# Replacements in a nanobody loop surface against a DUF4258 domain protein

## The starting design

The target was a DUF4258 domain-containing protein from Rhodanobacteraceae, possibly one domain of a longer chain. The binder was a nanobody, a single antibody domain that usually meets its target through three loops, CDR1, CDR2 and CDR3. Residues are numbered sequentially along each chain shown.

Target sequence: MTNIVSLNTRMGLPRTLTADELVVLVRELMEQGGRMVAREHAYVRMEERDISMRQVRHVLLRGEVTRGPEWSEYQNWAFTMQADSAGQLISVGGAIDVDLMGQTVIVITVY

Starting binder sequence: EVQLVESGGGLVQAGGSLRLSCVASGIFVVAYTLAWYRQPPGNERDWVATIFVITITYADSVKGRFTVSRDNAKNTLYLQMNSLEPEDTATYYCWDEQRNIWGQGTLVTVSS

Here is the predicted structure of the unmutated complex.
């Protein structure tokens, strides 16, 4: 067994990712292909906090990176973005992952 | 299935210009690291340029003469080649780094 498939690589994902690249990538994935999937936990947290999907999209499209991007134990690029929306400071914990259709934004949680 | 198809190659006089296209199907080009390579007759493939999102890098031999751009709506990567020299004669390839997929290539011949 070899480690030629490095710990920080996965087919279909970039080997490196900066915060500036992440902001543009998230925007392009969401605007060009509607590539965003929220996890069940994120929907639960949205309901608990009375946060709409429109507000989550606002954070992803207009917010700033407050954590990462960093390669996660789930072999994706994890991040946190944050923005004000309607007087609320909202943070979105997410990742750049890959599915059958290609790269996508995953919304993991909201706080 | 991902496919990359290059076009725009041809015969051009030294000092001239050409624009190559690489059309991707099956994916969104913004999400991948894409590169231009070229293979001069009888030689190995040489790196020309790489683009990922907003980051573009060029080989020293083409800086200032070649410009990479991308049209996300057309899922197309471009290579604008200006001030062409006979040494630029090569088959030009588009490459998807993350999936290790190559196009079939388009031949550029620069005559003196």
């Amino acid at each position: 067994m070899t480690n030629i498939v490095s710990l920080n690589t996965r087919m279909g994902l970039p080997r490196t990712l900066t915060a500036d690249e992440l902001v543009v990538l998230v925007r392009e994935l969401m605007e060009q292909g509607g590539r965003m999937v929220a996890r069940e936990h994120a929907y639960v947290r949205m309901e608990e906090r009375d946060i709409s999907m429109r507000q989550v999209r606002h954070v992803l499209l207009r917010g700033e990176v407050t954590r990462g991007p960093e390669w996660s134990e789930y072999q994706n690029w994890a991040f946190t973005m944050q923005a004000d929306s309607a007087g609320q400071l909202i943070s979105v914990g997410g990742a750049i992952d890959v599915d059958l259709m290609g790269q996508t934004v995953i919304v993991i949680t909201v706080y | 299935e991902v496919q990359l198809v290059e076009s725009g190659g041809g015969l051009v006089q030294a000092g001239g210009s050409l624009r190559l296209s690489c059309v991707a199907s099956g994916i969104f080009v913004v999400a991948y690291t894409l590169a231009w390579y070229r293979q001069p007759p009888g030689n190995e493939r040489d790196w020309v340029a790489t683009i990922f999102v907003i980051t573009i890098t060029y080989a020293d031999s083409v800086k200032g003469r070649f410009t990479v751009s991308r049209d996300n709506a057309k899922n197309t990567l471009y290579l604008q080649m200006n001030s062409l020299e006979p040494e630029d004669t090569a088959t030009y390839y588009c490459w998807d780094e993350q999936r290790n997929i190559w196009g079939q290539g388009t031949l550029v011949t620069v005559s003196s």

Every structure and every verdict below is a prediction model's computed opinion of the interface, not a laboratory measurement.

The model did not settle on a dependable placement for the starting design, so none of its contacts could be trusted. What could be read was the character of its loops. CDR1 and CDR2 were rich in nonpolar side chains, among them Phe28, Phe52, Val53 and Ile54, while CDR3 was short and more polar, with Glu97, Gln98 and Arg99. This design was the first parent.

## Phenylalanine 28 to asparagine, phenylalanine 52 to tryptophan

The first mutant changed an aromatic residue in CDR1 and another in CDR2. Asparagine is smaller and polar; tryptophan is larger and still aromatic. Neither phenylalanine had a dependable contact in the parent.

The pair was disfavored by the calculation, and the parent stayed. The new side chains had no reliable placement either, so contacts cannot explain the result.

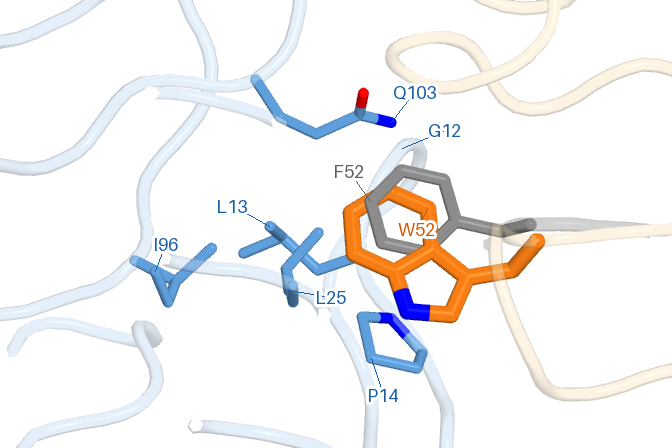
Close-up of phenylalanine 52 to tryptophan, with the old side chain in gray, the new one in orange and target residues including Gly12, Leu13, Pro14 and Gln103 in blue, the old binder being laid onto the new pose. These views use one predicted model apiece and draw its polar contacts as dashes; the text goes by what most predictions agree on, which may be fewer bonds.

## Alanine 31 to arginine, phenylalanine 52 to leucine

Here a small CDR1 residue became long and positively charged, and Phe52 became a smaller, non-aromatic side chain. The parent again offered no trustworthy contact for either.

This mutant, too, was disfavored by the calculation and was not carried forward. The interface remained unresolved, and the two replacements cannot be separated.

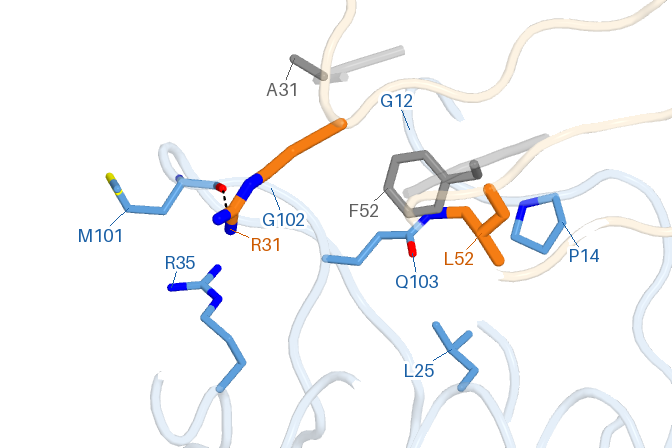
Close-up of phenylalanine 52 to leucine and alanine 31 to arginine, with target residues including Gly12, Pro14, Arg35 and Gln103, the old binder being laid onto the new pose.

## Threonine 55 to isoleucine, arginine 99 to lysine

Threonine 55, in CDR2, exchanged a polar side chain for a nonpolar one. Arginine 99, in CDR3, kept its positive charge in a different shape. Neither had a settled partner beforehand.

The calculation was neutral, and the parent was retained. In the mutant, Ile55 lay against the target's Pro14 and Glu21, and the Lys99 side chain hydrogen-bonded to the backbone of Met101. These contacts appeared without any predicted gain, perhaps because lysine largely preserved the chemistry of arginine.

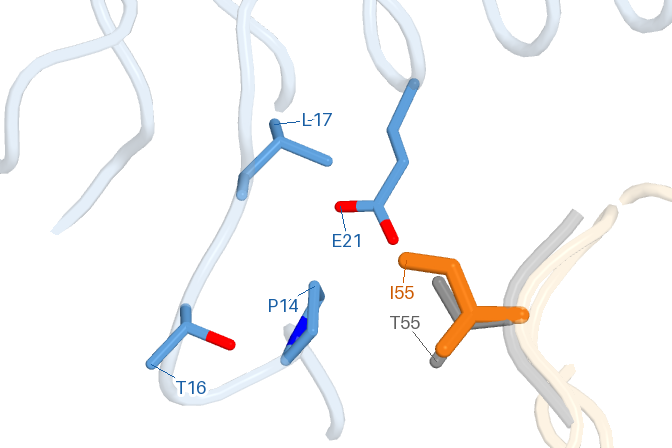
Close-up of threonine 55 to isoleucine, with target residues Pro14, Thr16, Leu17 and Glu21, the old binder being laid onto the new pose.

## Isoleucine 54 to proline, glutamine 98 to aspartate

Ile54 in CDR2 was replaced by the more rigid proline, and the neutral Gln98 in CDR3 by a negatively charged residue. The parent's contacts at both positions were undetermined.

The calculation disfavored the combination, leaving the parent in place. No dependable contact emerged to show which replacement mattered.

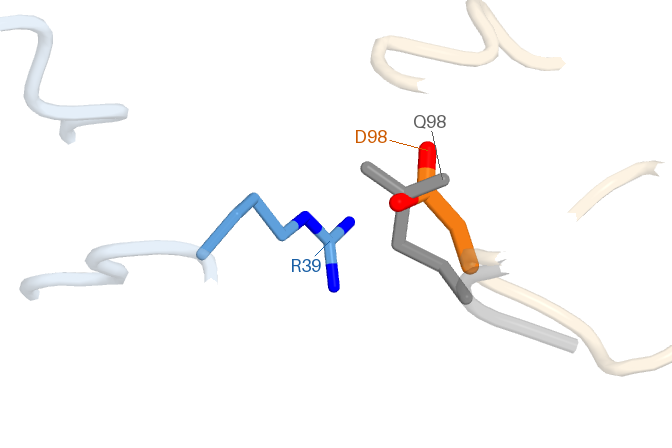
Close-up of glutamine 98 to aspartate, with target residue Arg39, the old binder being laid onto the new pose.

## Phenylalanine 52 to serine, valine 53 to leucine

Two neighbors in CDR2 changed together. Position 52 lost its large aromatic ring for a small polar group, while position 53 gained a slightly larger nonpolar side chain. Neither original residue had a firm contact.

Disfavored by the calculation, the mutant was set aside. Serine's lack of nonpolar surface may have contributed, but the unresolved pose could not confirm it.

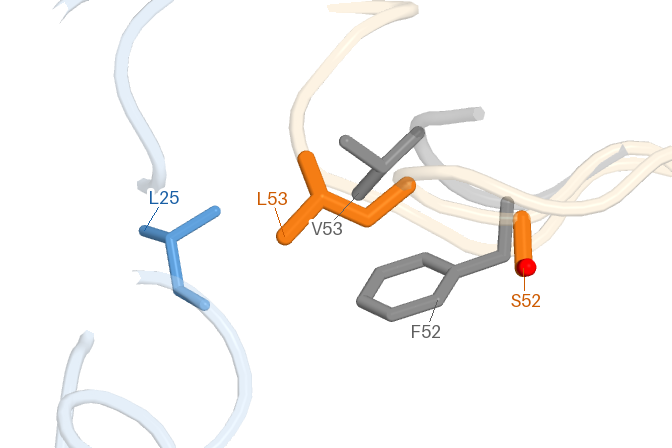
Close-up of valine 53 to leucine and phenylalanine 52 to serine, with target residue Leu25, the old binder being laid onto the new pose.

## Tyrosine 32 to arginine, phenylalanine 52 to valine

Both replacements removed an aromatic ring: Tyr32 in CDR1 gave way to a charged side chain, Phe52 in CDR2 to a small nonpolar one. Their roles in the parent were still unknown.

The parent survived, since this pair was also disfavored by the calculation. Position 52 had now been tried as tryptophan, leucine, serine and valine without gain. The size of phenylalanine may suit the site, although every test included a second replacement.

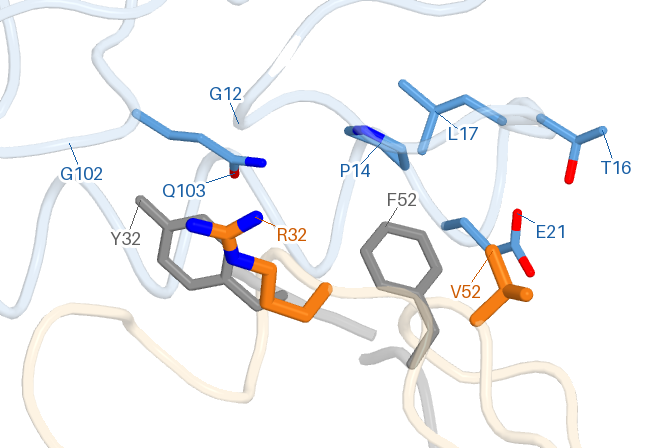
Close-up of phenylalanine 52 to valine and tyrosine 32 to arginine, with target residues including Gly12, Pro14, Glu21 and Gln103.

## Glutamate 97 to tryptophan, glutamine 98 to asparagine

In CDR3, a negative charge became a bulky aromatic ring at position 97, and position 98 kept its chemistry on a shorter side chain. Neither parent residue had an assigned partner.

The calculation disfavored this mutant, and the parent continued. Contacts gave no explanation, as the new side chains were not reliably placed.

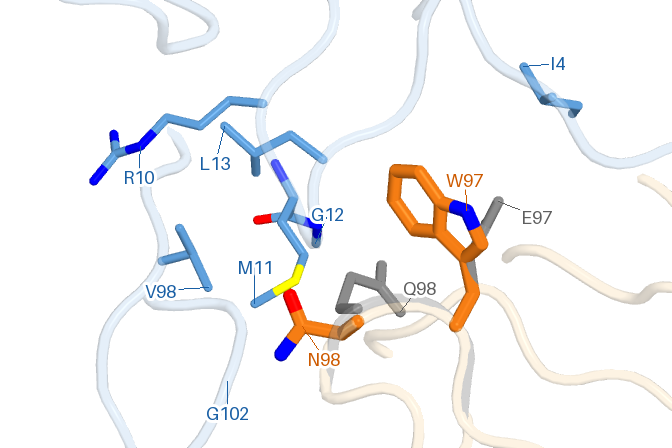
Close-up of glutamine 98 to asparagine and glutamate 97 to tryptophan, with target residues including Arg10, Met11, Leu13 and Gly102, the old binder being laid onto the new pose.

## Phenylalanine 28 to tyrosine, valine 53 to glutamate

Phe28 gained a hydroxyl group while remaining aromatic. Val53 went from small and nonpolar to negatively charged. The parent showed no secure contact at either site.

Again the result was disfavored by the calculation, with no change of parent. A charge in place of a nonpolar side chain was the more drastic step, but its share of the effect was not isolated.

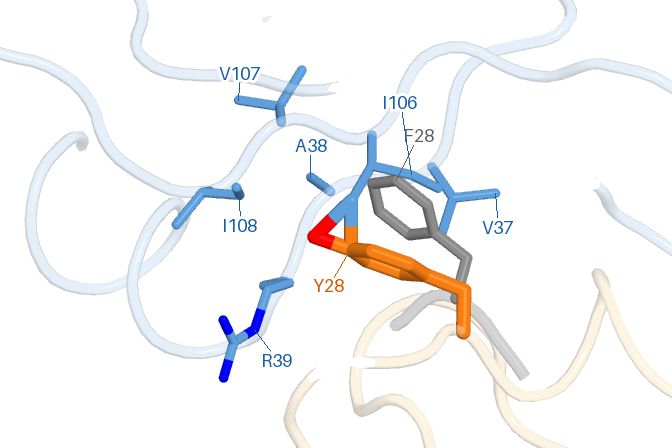
Close-up of phenylalanine 28 to tyrosine, with target residues including Val37, Arg39 and Val107.

## Alanine 31 to phenylalanine, glutamate 97 to proline

A large ring replaced the small Ala31 in CDR1, and Glu97 in CDR3 lost its charge to proline. No parent contact was firm enough to describe.

The pair was disfavored by the calculation and dropped. Arginine had fared no better at position 31, so added bulk may be unwelcome there, though both tests were paired.

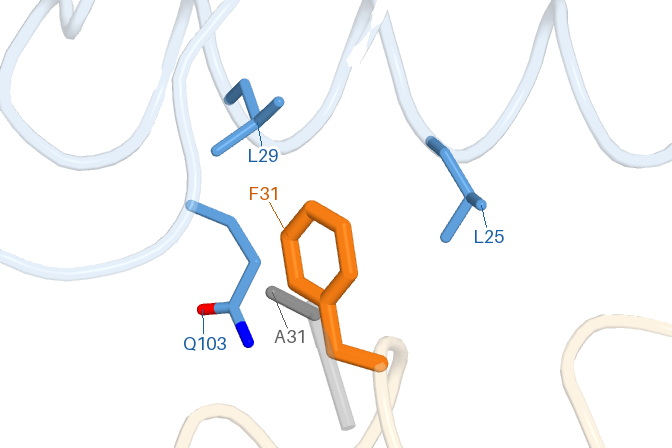
Close-up of alanine 31 to phenylalanine, with target residues Leu25, Leu29 and Gln103.

## Glycine 26 to histidine, threonine 55 to arginine

Glycine 26, at the start of CDR1, has no side chain; histidine supplied one. At position 55, a short polar residue became a long positive one. Both original residues lacked dependable contacts.

This mutant was favored by the calculation and became the new parent. Arg55 formed a hydrogen bond to Thr16 and a salt bridge with Glu21, against which it also lay, while the backbone of His26 hydrogen-bonded to Gln103. The attraction between Arg55 and the negative Glu21 probably helped, although the two replacements were not tested apart.

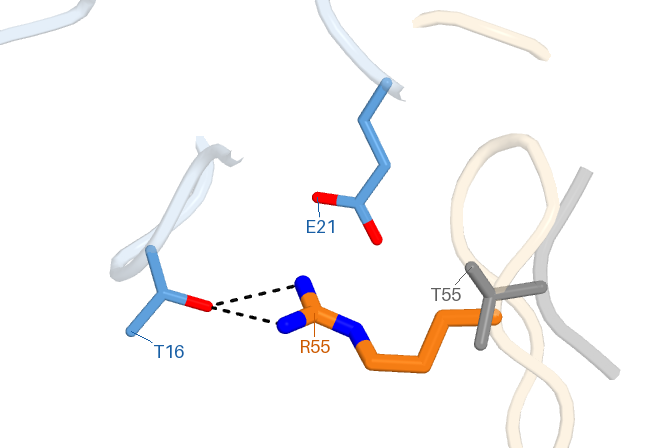
Close-up of threonine 55 to arginine, with target residues Thr16 and Glu21.

## Tyrosine 32 to threonine, glutamine 98 to leucine

The new parent had readable contacts. Tyr32 rested on Gly12 and hydrogen-bonded to Thr104 and to the backbone of Gly102. Gln98 lay against Gly12, Leu13 and Pro14. The replacements shortened the first side chain and made the second nonpolar.

The calculation disfavored them, and the parent held. Thr32 kept no steady contact, and Leu98 made only slight ones with Asn8 and Gly12. The binder shifted: Phe52 moved onto Leu7, Glu97 hydrogen-bonded to Ser6, and the backbone of Ala31 reached Gln103, but Phe28 lost Gln32 and Gly34, and Ala31 lost Thr104. Losing the tyrosine ring likely weakened the original fit.

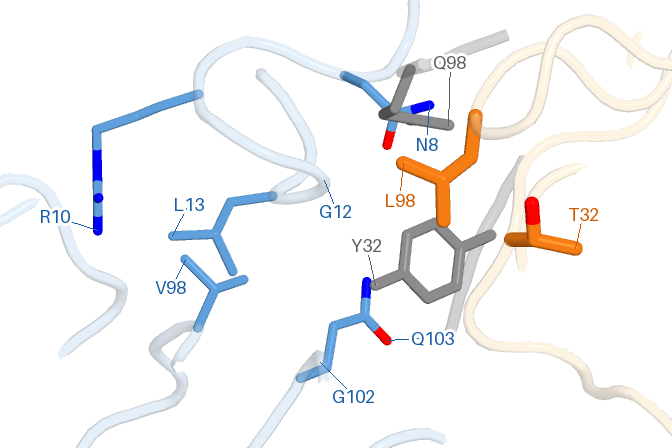
Close-up of glutamine 98 to leucine and tyrosine 32 to threonine, with target residues including Asn8, Gly12, Leu13 and Gln103.

## Phenylalanine 28 to isoleucine, arginine 99 to leucine

In the parent, Phe28 covered Leu29, Gln32, Gly34 and Gln103, and Arg99 both touched Gly102 and hydrogen-bonded to its backbone. The replacements put a smaller nonpolar residue in CDR1 and an uncharged, nonpolar one in CDR3.

The mutant was favored by the calculation and became the parent. Ile28 kept only light contact with Leu29 and Gln32, and Tyr32 lost its hydrogen bonds to Gly102 and Thr104. Leu99, however, now packed against Met11, a nonpolar match that may have offset those losses.

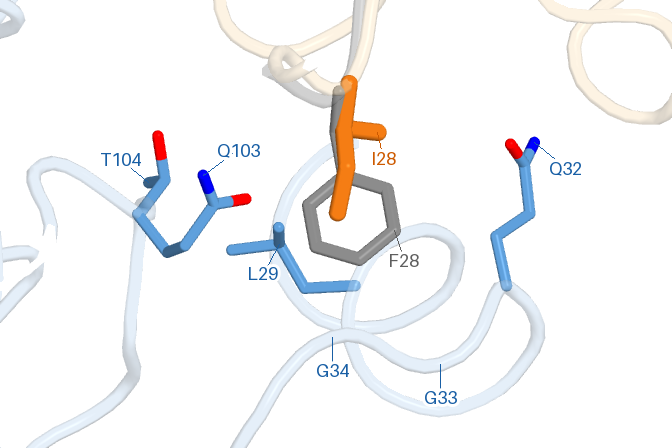
Close-up of phenylalanine 28 to isoleucine, with target residues including Leu29, Gln32, Gly34 and Gln103.

## Histidine 26 to serine, arginine 55 to asparagine

The backbone of His26 held Gln103, while Arg55 bonded to Thr16 and paired with the charge of Glu21. Serine is smaller than histidine; asparagine is polar but shorter than arginine and uncharged.

The calculation strongly disfavored this mutant, so the parent remained. Neither new residue had a trustworthy placement. Asparagine could not maintain the charge pairing, but the contacts do not show whether that loss or the change at position 26 was responsible.

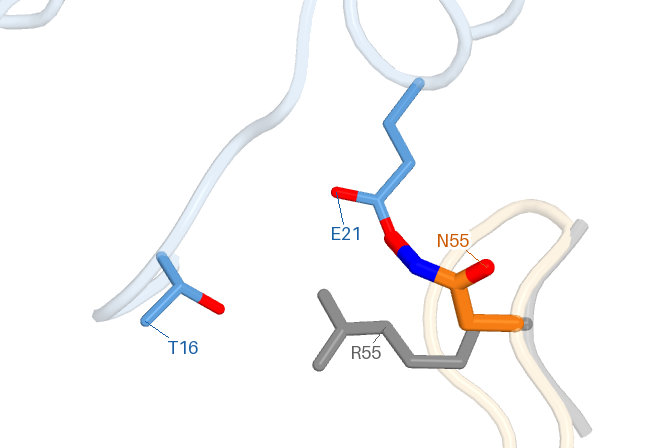
Close-up of arginine 55 to asparagine, with target residues Thr16 and Glu21.

## Valine 30 to isoleucine, arginine 55 to threonine

Val30, in CDR1, lay against Glu28 on a target helix, and Arg55 still held Thr16 and Glu21. One replacement slightly enlarged a nonpolar side chain; the other restored the threonine of the starting design.

Together they were favored by the calculation, giving a new parent. Ile30 remained on Glu28, and Thr55 hydrogen-bonded to Glu21. The salt bridge was therefore dispensable in this setting, perhaps because threonine preserved a polar link to Glu21.

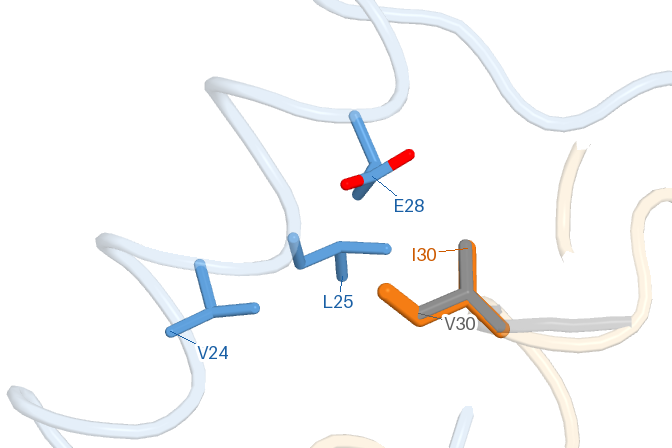
Close-up of valine 30 to isoleucine, with target residues Val24, Leu25 and Glu28.

## Tyrosine 32 to asparagine, valine 53 to leucine

Tyr32 now packed on Gly12, and Val53 sat against Glu21 and Val24. Asparagine removed the ring at the first position; leucine added a little bulk at the second.

This mutant was strongly disfavored by the calculation and was not kept. Both contacts ceased to be dependable. The loss of aromatic surface at position 32 is a plausible cause, but leucine 53 may have shared in it.

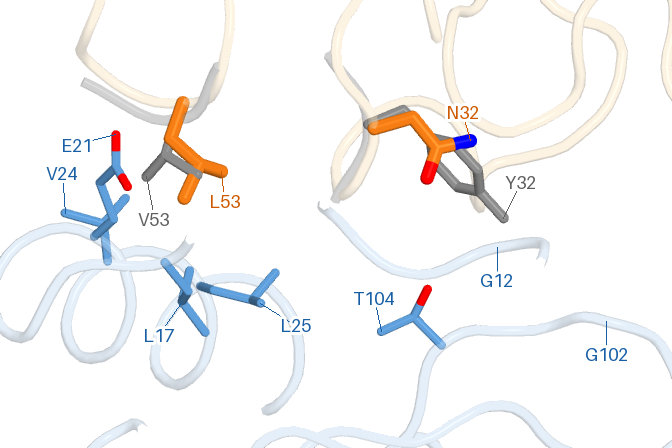
Close-up of valine 53 to leucine and tyrosine 32 to asparagine, with target residues including Gly12, Glu21, Val24 and Thr104.

## Threonine 55 to isoleucine, glutamine 98 to leucine

Thr55 hydrogen-bonded to Glu21. The Gln98 side chain hydrogen-bonded to the backbone of Gly12 and lay along Leu13 and Pro14. Both replacements were nonpolar.

Strongly disfavored by the calculation, the pair left the parent unchanged. No reliable contact remained at either position. Isoleucine and leucine side chains cannot form hydrogen bonds, which probably mattered here.

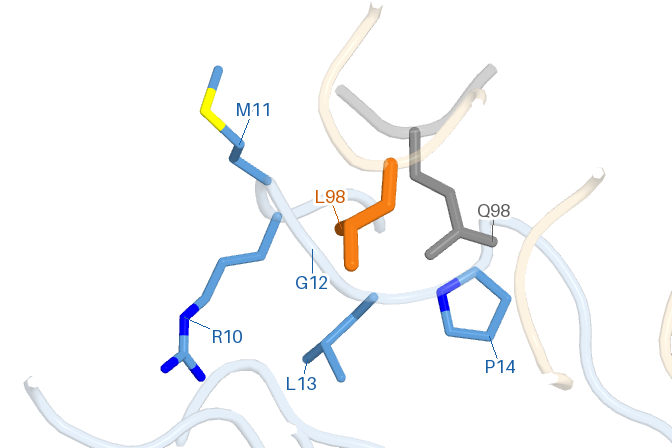
Close-up of glutamine 98 to leucine, with target residues including Met11, Gly12, Leu13 and Pro14, the variant being laid onto the earlier design's pose.

## The final design

The best design was the mutant that introduced Ile30 and restored Thr55. It also carried His26, Ile28 and Leu99, and the calculation strongly favored it over the starting design. Its predicted interface was only moderately confident.

Final binder sequence: EVQLVESGGGLVQAGGSLRLSCVASHIIVIAYTLAWYRQPPGNERDWVATIFVITITYADSVKGRFTVSRDNAKNTLYLQMNSLEPEDTATYYCWDEQLNIWGQGTLVTVSS

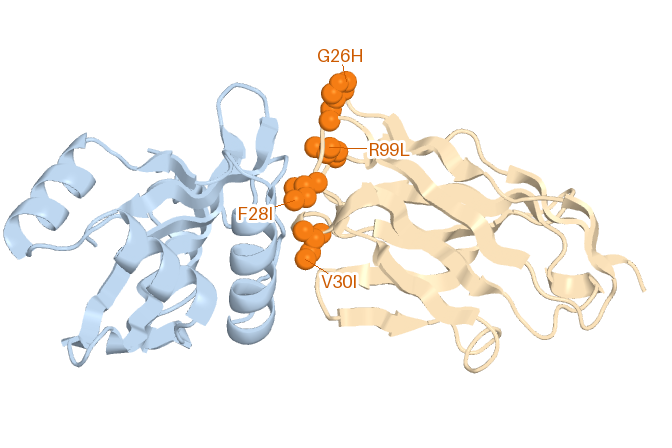
The whole final complex, with the target in pale blue, the binder in pale orange and the side chains that differ from the start as orange spheres.

## What this target wants from a binder

The predicted site combined a helical face, from Asp20 to Gln32, with the loop from Met11 to Leu17 and the strand from Gly102 to Thr104. CDR2 carried much of the helical contact. Phe52 covered Pro14, Leu17 and Glu21, while Val53 and Ile54 packed around Glu21 and Val24. The predictions favored keeping these nonpolar residues, although every alternative was tested alongside another replacement.

Position 55 appeared to need a side chain able to bond with Glu21. Arginine and threonine both appeared in favored mutants, whereas polarity alone did not rescue the asparagine pair. Isoleucine was neutral in the unsettled starting design but part of a strongly disfavored pair later.

In CDR1, the predictions favored isoleucine at 28 and 30, small Ala31 beside Thr104, and aromatic Tyr32 on Gly12. His26 also belonged to the favored design, but its contact with Gln103 came from the backbone, so the value of its side chain is unclear. In CDR3, Gln98 suited Gly12 through Pro14 better than aspartate, asparagine or leucine did in their pairs, and Leu99 suited Met11. Outside the loops, framework residue Asn72 added a hydrogen bond to Glu28.

The predictions advise against removing the ring at 32, adding bulk at 31, or giving up the hydrogen-bonding side chains at 55 and 98 together. Added negative charge also deserves caution near Asp20, Glu21 and Glu28, where repulsion would be expected, though no replacement tested that effect alone.